Mutating a nanobody against an F5/8 type C domain-containing protein

The target, an F5/8 type C domain-containing protein: MNLNIKTILKSAMAVTVLSAAVWAAAPTTESATAPLALNQAKANSNYTVVGQWWSPSAAATWPAVYVDLATGGQSLSISGQVAFFSHVNGSIKAIGSYSIRTVAKDISSVTASDWATATAVSSQGNGEWYAYDPVSHGNEAIEPLTVLVGNSTGVLYAVKLINFTNVGQQVVAGQLQVKADTNIEVKAL

The starting binder, a 120-residue nanobody: QVQLVESGGGLVQAGGSLRLSCAASGSTGEIIFMGWYRQAPGKQRELVAAIMNGRPPVYGDFVKGRFTISRGNAKNTVYLQMNSLSVEDTAVYYCAALEKDAHNRYRLYWGQGTQVTVSS

Predicted starting complex, target first:
Amino acid sequence: MNLNIKTILKSAMAVTVLSAAVWAAAPTTESATAPLALNQAKANSNYTVVGQWWSPSAAATWPAVYVDLATGGQSLSISGQVAFFSHVNGSIKAIGSYSIRTVAKDISSVTASDWATATAVSSQGNGEWYAYDPVSHGNEAIEPLTVLVGNSTGVLYAVKLINFTNVGQQVVAGQLQVKADTNIEVKAL
Amino acid sequence: QVQLVESGGGLVQAGGSLRLSCAASGSTGEIIFMGWYRQAPGKQRELVAAIMNGRPPVYGDFVKGRFTISRGNAKNTVYLQMNSLSVEDTAVYYCAALEKDAHNRYRLYWGQGTQVTVSS
């Protein structure tokens, strides 16, 4: 079962559930009533990438969820800068003319200058930006690690995996289905 | 590529127990899922039990607490303990493993199957 959500799922002005052809960005963490900040610093945005059900036994192509890192908008059609290919074990891949690199730094310490020396990669998934912990049986984000997203003009975003939530399993007509939501922090660079 | 070797099937009387084992070898990627499916003649293959990385074990509804899947000490090995077997459990039991490579390509492999026959 696939969900095309609308209301993009908000949860903040930038994070919500996807159910319609039109995405709604989740609310930002910035309050509408907040006064002008003294230093004009803006908090990073947190987004929840809404997982899609998938059956391991079918070996079908895993549906991608495409994300616009500027807004948190999500789509099952190609848009934005990155795709999340594996909802269960969460992976991120750049799309189109974008690319990703990694740095072993917490996102709070990342700046645009890190792009030049960051490690170019094709994706980040299991064993890369998270690892399975055989004691807790959870998938835990690797820290410190930040994914940088950029193109030919330079770096645009830093992305940190926070965790996975809404981890679901069900059996439908004798087939296992799984999903999970992927929570990320995004910093514009 | 990935080879799955099942063992432990056979003939057992109703109310009895069997333990199946499966080992995966030859993987060049990561095995993120291993499980057991069964197929009786004329029926579709159905999930018995599975373990996927990052998740608790899952069972088909018909198991009703009678079976337990577990990981072995050896890498990419799973066991299925089957207790309180009934004639409805008679089927070929298949091990399945899902391999993920560095390019997010997924390949599902099946074992040859092991026959479980429960006599009344």

The site spans strands and loops of the target. The binder's CDR2 lies against target residues including Tyr132, Gln169, Leu176 and Val178, while its framework hydrogen-bonds to Gly174 and Gln175. CDR1 reaches target Pro56, Asn126 and Leu176, and CDR3 meets Trp54, Ser57, Trp62, Phe85 and Ser86. Numbering runs sequentially along each chain, without an antibody scheme.

All structures and binding effects here are computed, not measured. Each round mutates the baseline, meaning the best design so far, and is compared with it.

1. V58T changes a CDR2 valine that rests on target Leu176. Should the binder carry it, its predicted affinity will fall. The variant has no reliable pose, but threonine is close to valine in size, so the likely cost is a hydroxyl placed against a hydrophobic neighbour.

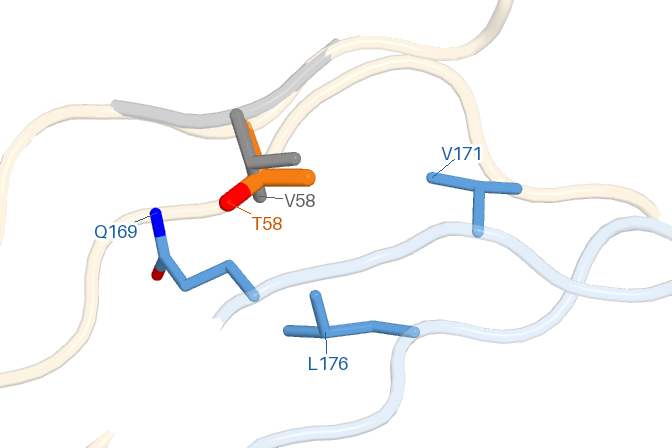
V58T overlaid on the baseline pose near target Gln169, Val171 and Leu176, with the old side chain gray, the new one orange and target residues blue. The close-ups each come from a single predicted structure, whose polar contacts are dashed; a bond that most other predictions lack is treated as absent in the text.

2. F33I and Y106K replace two aromatics: CDR1 Phe33 touches target Pro56 and Leu176, and CDR3 Tyr106 touches Trp62 and hydrogen-bonds to Ser86. This variant is one to drop, predicted to bind worse. It cannot be placed confidently; lost ring packing is plausible, but neither mutation can be singled out.

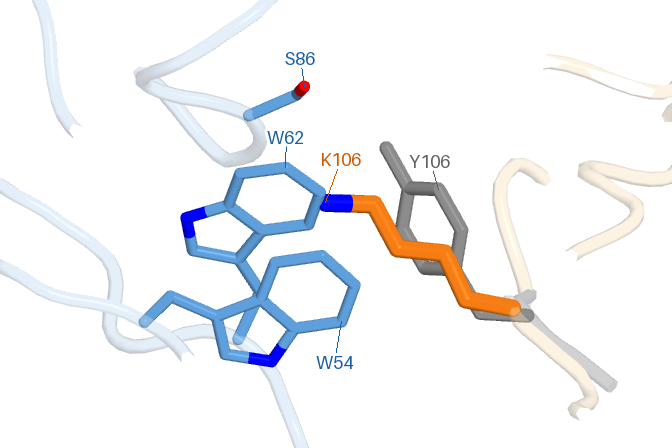
Y106K overlaid on the baseline pose beside target Trp54, Trp62 and Ser86.

3. F33Y, P56A and L108W come together. Binder Phe33 lies on target Pro56 and Leu176, the binder's own Pro56 hydrogen-bonds through its backbone to Gln169, and CDR3 Leu108 meets Ser57. Binding under these mutations is predicted to be impaired. No dependable pose emerges, so crowding by the larger rings is only a guess.

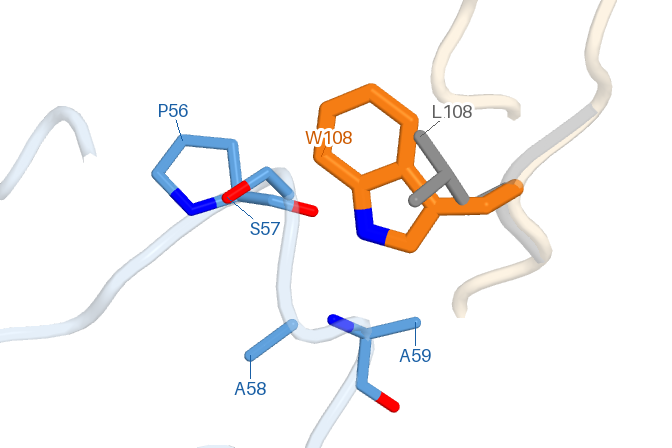
L108W overlaid on the baseline pose beside target Pro56, Ser57, Ala58 and Ala59.

4. V58E, L98A and Y106G alter residues that contact target Leu176, Trp54, and Trp62 with Ser86, respectively. Predicted affinity after these changes is reduced. The pose is uncertain, though trimming two side chains and putting a charge beside a leucine could each weaken hydrophobic packing.

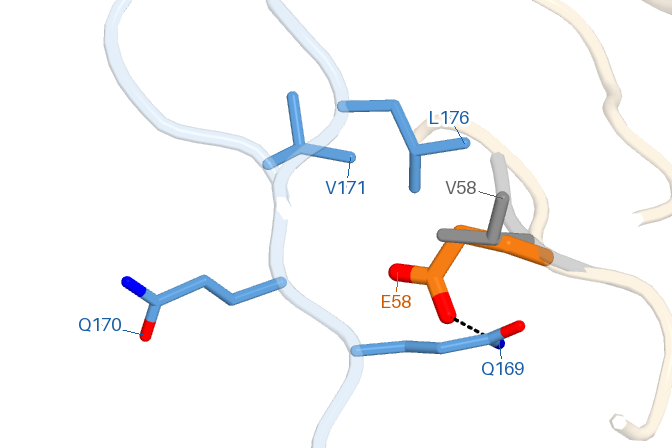
V58E with target Gln169, Gln170, Val171 and Leu176.

5. T28I, P56G and N104D span the three CDRs. Binder Thr28 has no lasting contact, Pro56 makes its backbone bond to target Gln169, and Asn104 leans on Phe85. Bearing these substitutions, the binder is predicted to bind more strongly, and it becomes the baseline. Ile28 still lacks a steady partner, Gly56 keeps the backbone bond, and Asp104 adds a hydrogen bond to target Ser123 while staying on Phe85. Binder Met52 and Val58 also gain contact with target Trp62 and Gln169, respectively. These additions may help, but the credit belongs to the set.

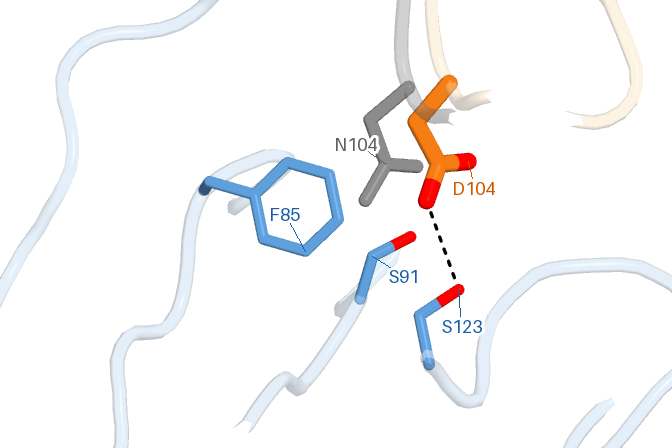
N104D with target Phe85, Ser91 and Ser123.

6. I32Y changes a CDR1 residue that grazes target Asn126, and N53L a CDR2 residue against Tyr132. Should the binder carry both, its affinity is expected to fall. Tyr32 reaches target Asn89 and Leu53 stays on Tyr132, but the binder's framework Arg71 loses a hydrogen bond to Tyr132. Binder Met52 also leaves Trp62 and Asp104 leaves Phe85, suggesting a wider disturbance.

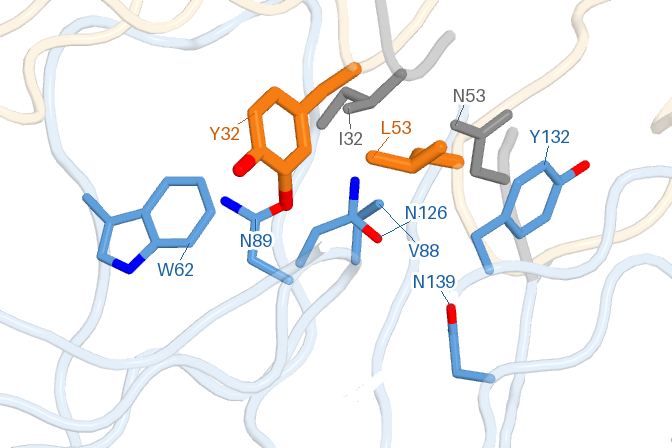
N53L and I32Y with target Asn89, Asn126, Tyr132 and Asn139.

7. L108D puts an acid in place of the CDR3 leucine on target Ser57. The variant is dropped, with far worse predicted binding. No trustworthy pose is available; presumably a short, charged side chain loses leucine's packing and is costly to remove from water.

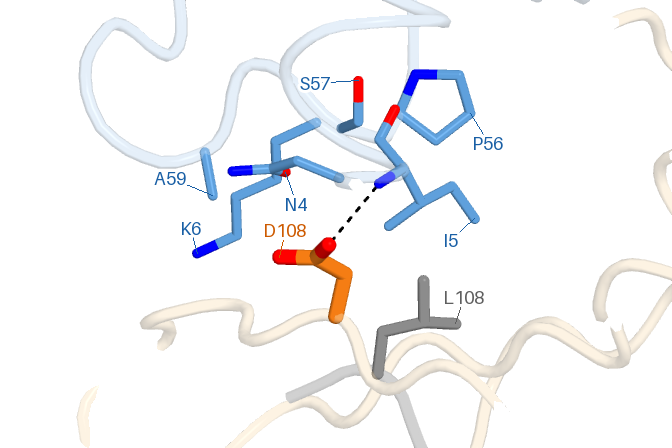
L108D with target Lys6, Pro56, Ser57 and Ala59.

8. N53L now appears alone, replacing the asparagine against target Tyr132. Modelled binding under this mutation is severely impaired, and the pose is unresolved. Leucine is similar in size, which suggests that asparagine's polar amide or backbone preferences matter. The contacts do not establish why the loss is milder alongside I32Y.

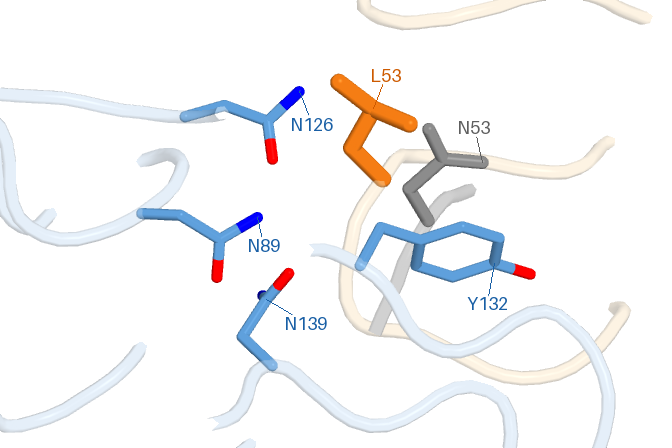
N53L with target Asn89, Asn126, Tyr132 and Asn139.

9. K100E reverses the charge of a CDR3 lysine that only brushes target Ser91, Gly125 and Asn126. Predicted affinity after K100E is greatly improved, making this the baseline. Glu100 hydrogen-bonds to target Asn126 and binder Asp104 to Ser91, although Met52 leaves Trp62. The shorter, hydrogen-bond-accepting glutamate probably suits this polar patch, and simply removing lysine may also help.

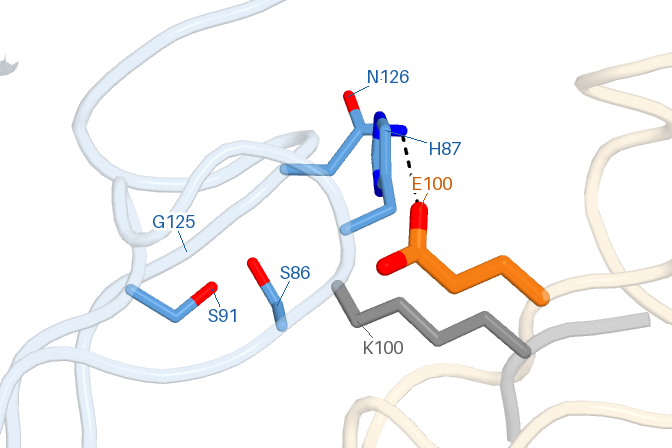
K100E with target His87, Ser91, Gly125 and Asn126.

10. N53W, A102N and D104N are combined. Binder Asn53 contacts target Tyr132, Ala102 skims Glu128, and Asp104 touches Phe85 and bonds to Ser91 near the like-charged Glu128. Bearing all three, the binder is expected to bind much less strongly. Trp53 stays on Tyr132, Asn102 has no stable contact, and Asn104 keeps Phe85 while bonding to target Ser123. Elsewhere, binder Glu30 and Gly54 lose hydrogen bonds to target Asn126 and His137, respectively, and Leu47 leaves Leu176. Bulky tryptophan may displace CDR2, though its effect is not isolated.

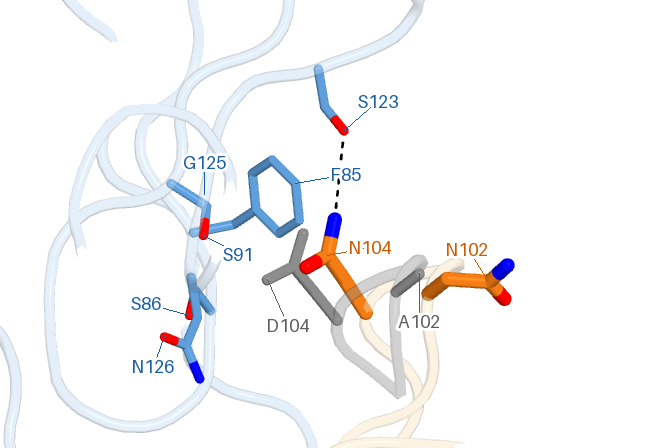
D104N and A102N with target Phe85, Ser91, Ser123 and Asn126.

11. R55Y is paired with Y106F. CDR2 Arg55 lies along target Val167, Gln169 and Val178 and bonds to the backbones of Gly168 and Lys179; binder Tyr106 now contacts Trp54, Ser86 and His87, hydrogen-bonding to the last. Predicted binding under the pair is roughly preserved, and the baseline stays. Both new rings keep the packing without those bonds, and Tyr55 adds target Val88, Lys179 and a backbone bond to Gln169. Binder Arg71 loses Tyr132 and His137. Broader packing may offset the losses.

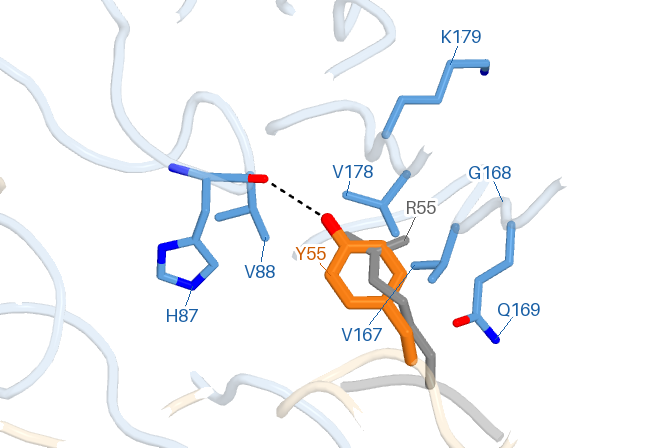
R55Y with target Val88, Val167, Gln169, Val178 and Lys179.

12. N53I and Y106S change the asparagine on target Tyr132 and the tyrosine on Trp54, Ser86 and His87. Computed affinity after these mutations is reduced. Ile53 retains Tyr132, but Ser106 merely grazes target Ala59. Binder Gly54 loses its backbone bond to His137, and Arg71 parts from Tyr132 and His137. Either a shifted CDR2 or the space left at 106 could be responsible.

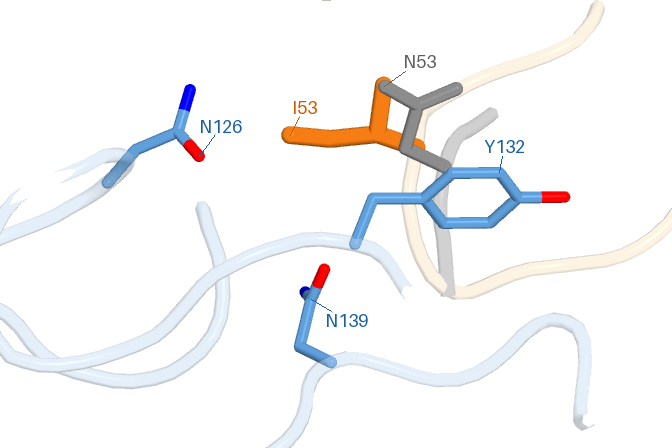
N53I with target Asn126, Tyr132 and Asn139.

13. N53R, R55Y and V58I all sit in CDR2. Binder Asn53 meets target Tyr132, Arg55 the strands around Gln169 and Val178, and Val58 both Gln169 and Leu176. Should the binder carry the trio, its predicted affinity will fall. Yet Arg53 keeps Tyr132, Tyr55 trades hydrogen bonds for wider packing, and Ile58 adds target Gln170 and Val171. The contacts give no clear explanation, though replacing Asn53 is a suspect given round 8.

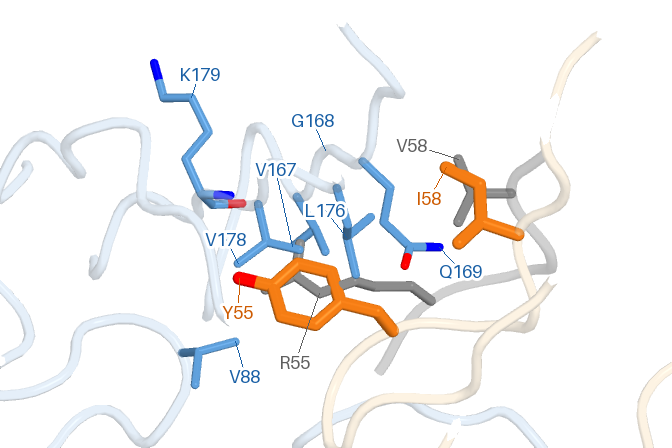
R55Y and V58I with target Val88, Val167, Gln169, Leu176 and Val178.

14. P57E, E100L and Y106D redistribute charge. CDR2 Pro57 bonds through its backbone to target Gln169, Glu100 bonds to Asn126, and Tyr106 lies against Trp54, Ser86 and His87. The variant brings no clear predicted gain or loss and is not carried forward. Glu57 scarcely reaches Gln169, Leu100 rests on Asn126, and Asp106 still meets Trp54 and His87. Binder Trp110 gains target Ser57 as Leu98 loses target Pro56. Packing may compensate for the missing hydrogen bonds.

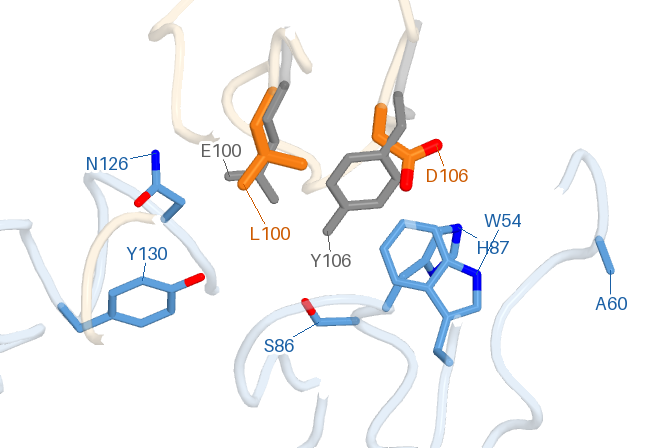
Y106D and E100L with target Trp54, Ser86, His87 and Asn126.

15. P57H and A102N replace the proline bonded to target Gln169 and the alanine at the edge of Glu128. Binding under these mutations is predicted to be about the same, so the baseline stands. His57 keeps the backbone bond and Asn102 finds no steady partner; binder Tyr106 gains target Trp62 while Asp104 loses its bond to Ser91. Neither mutated side chain appears to contribute much.

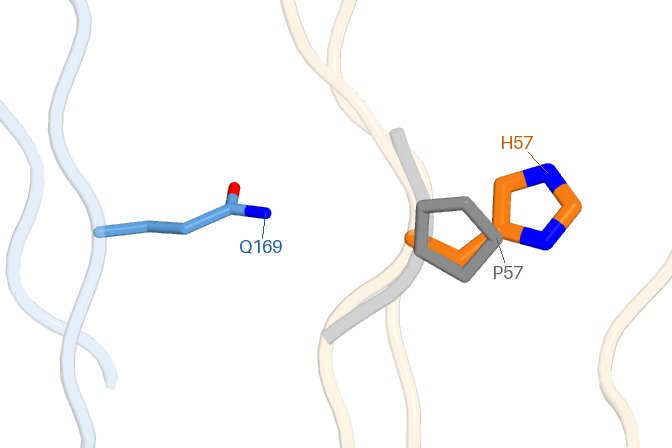
P57H with target Gln169.

16. F33M and Y106L exchange rings for nonaromatic hydrophobic side chains. Binder Phe33 contacts target Pro56 and Leu176, while Tyr106 contacts Trp54 and Ser86 and bonds to His87. Should the binder carry both, its predicted affinity will rise, and the pair enters the baseline. Met33 keeps only target Pro56, and Leu106 keeps Trp54 and His87 without hydrogen bonding. These contacts do not explain the gain, although less rigid shapes might fit more easily.

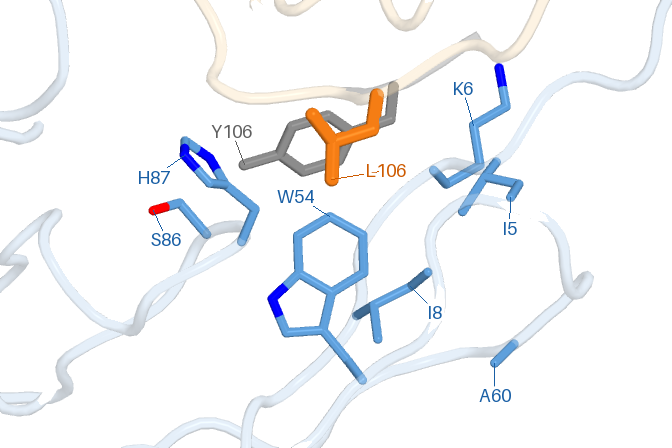
Y106L with target Trp54, Ala60, Ser86 and His87.

17. E30L and E100A remove the glutamates that hydrogen-bond to target Asn126, and L108V shortens the leucine on Ser57. This variant is set aside, as it is predicted to bind worse. Leu30 lies against Asn126, Ala100 meets target His87, and Val108 shifts to Ala59. Lost polar bonding, poorer reach at 108, or both could account for it.

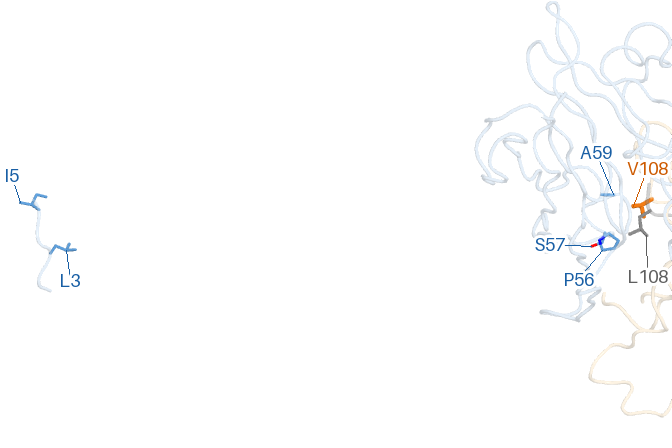
L108V with target Pro56, Ser57 and Ala59.

The best design overall comes from round 16. It carries T28I, F33M, P56G, K100E, N104D and Y106L, has a confidently modelled interface, and ranks far above the start in predicted binding.

Its sequence: QVQLVESGGGLVQAGGSLRLSCAASGSIGEIIMMGWYRQAPGKQRELVAAIMNGRGPVYGDFVKGRFTISRGNAKNTVYLQMNSLSVEDTAVYYCAALEEDAHDRLRLYWGQGTQVTVSS

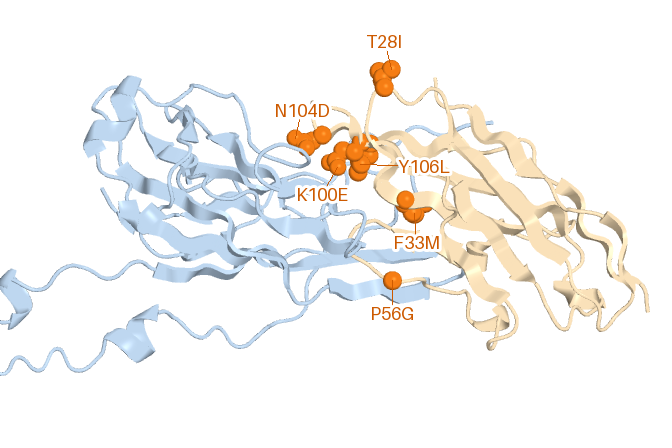
The final complex, with the target pale blue, the binder pale orange and side chains that differ from the start as orange spheres.

The predictions favor a CDR2 with asparagine at 53, against target Tyr132, and nonpolar valine at 58, against Leu176. Binder position 55 suits a large side chain across target Val167, Gln169 and Val178, either arginine or possibly tyrosine. Backbone hydrogen bonds from binder Arg45, Leu47, Gly54 and Gly56, together with Arg71's bond to Tyr132, appear to support this arrangement.

In CDR3, they favor leucine at 108 on target Ser57 and glutamate over lysine at 100, the clearest single gain. Glu100 joins binder Glu30 in bonding to target Asn126, although leucine at 100 is tolerated in one combination. Binder position 106 accepts varied chemistry in variants where it still reaches target Trp54 and His87. Leu106 with Met33, and Asp104 with Ile28 and Gly56, are favored only as sets.

The predictions argue against replacing binder Asn53, making 58 polar or putting an acid at 108. On weaker evidence from combined mutations, they also disfavor shrinking 106 to serine or glycine and removing Glu30 and Glu100 together.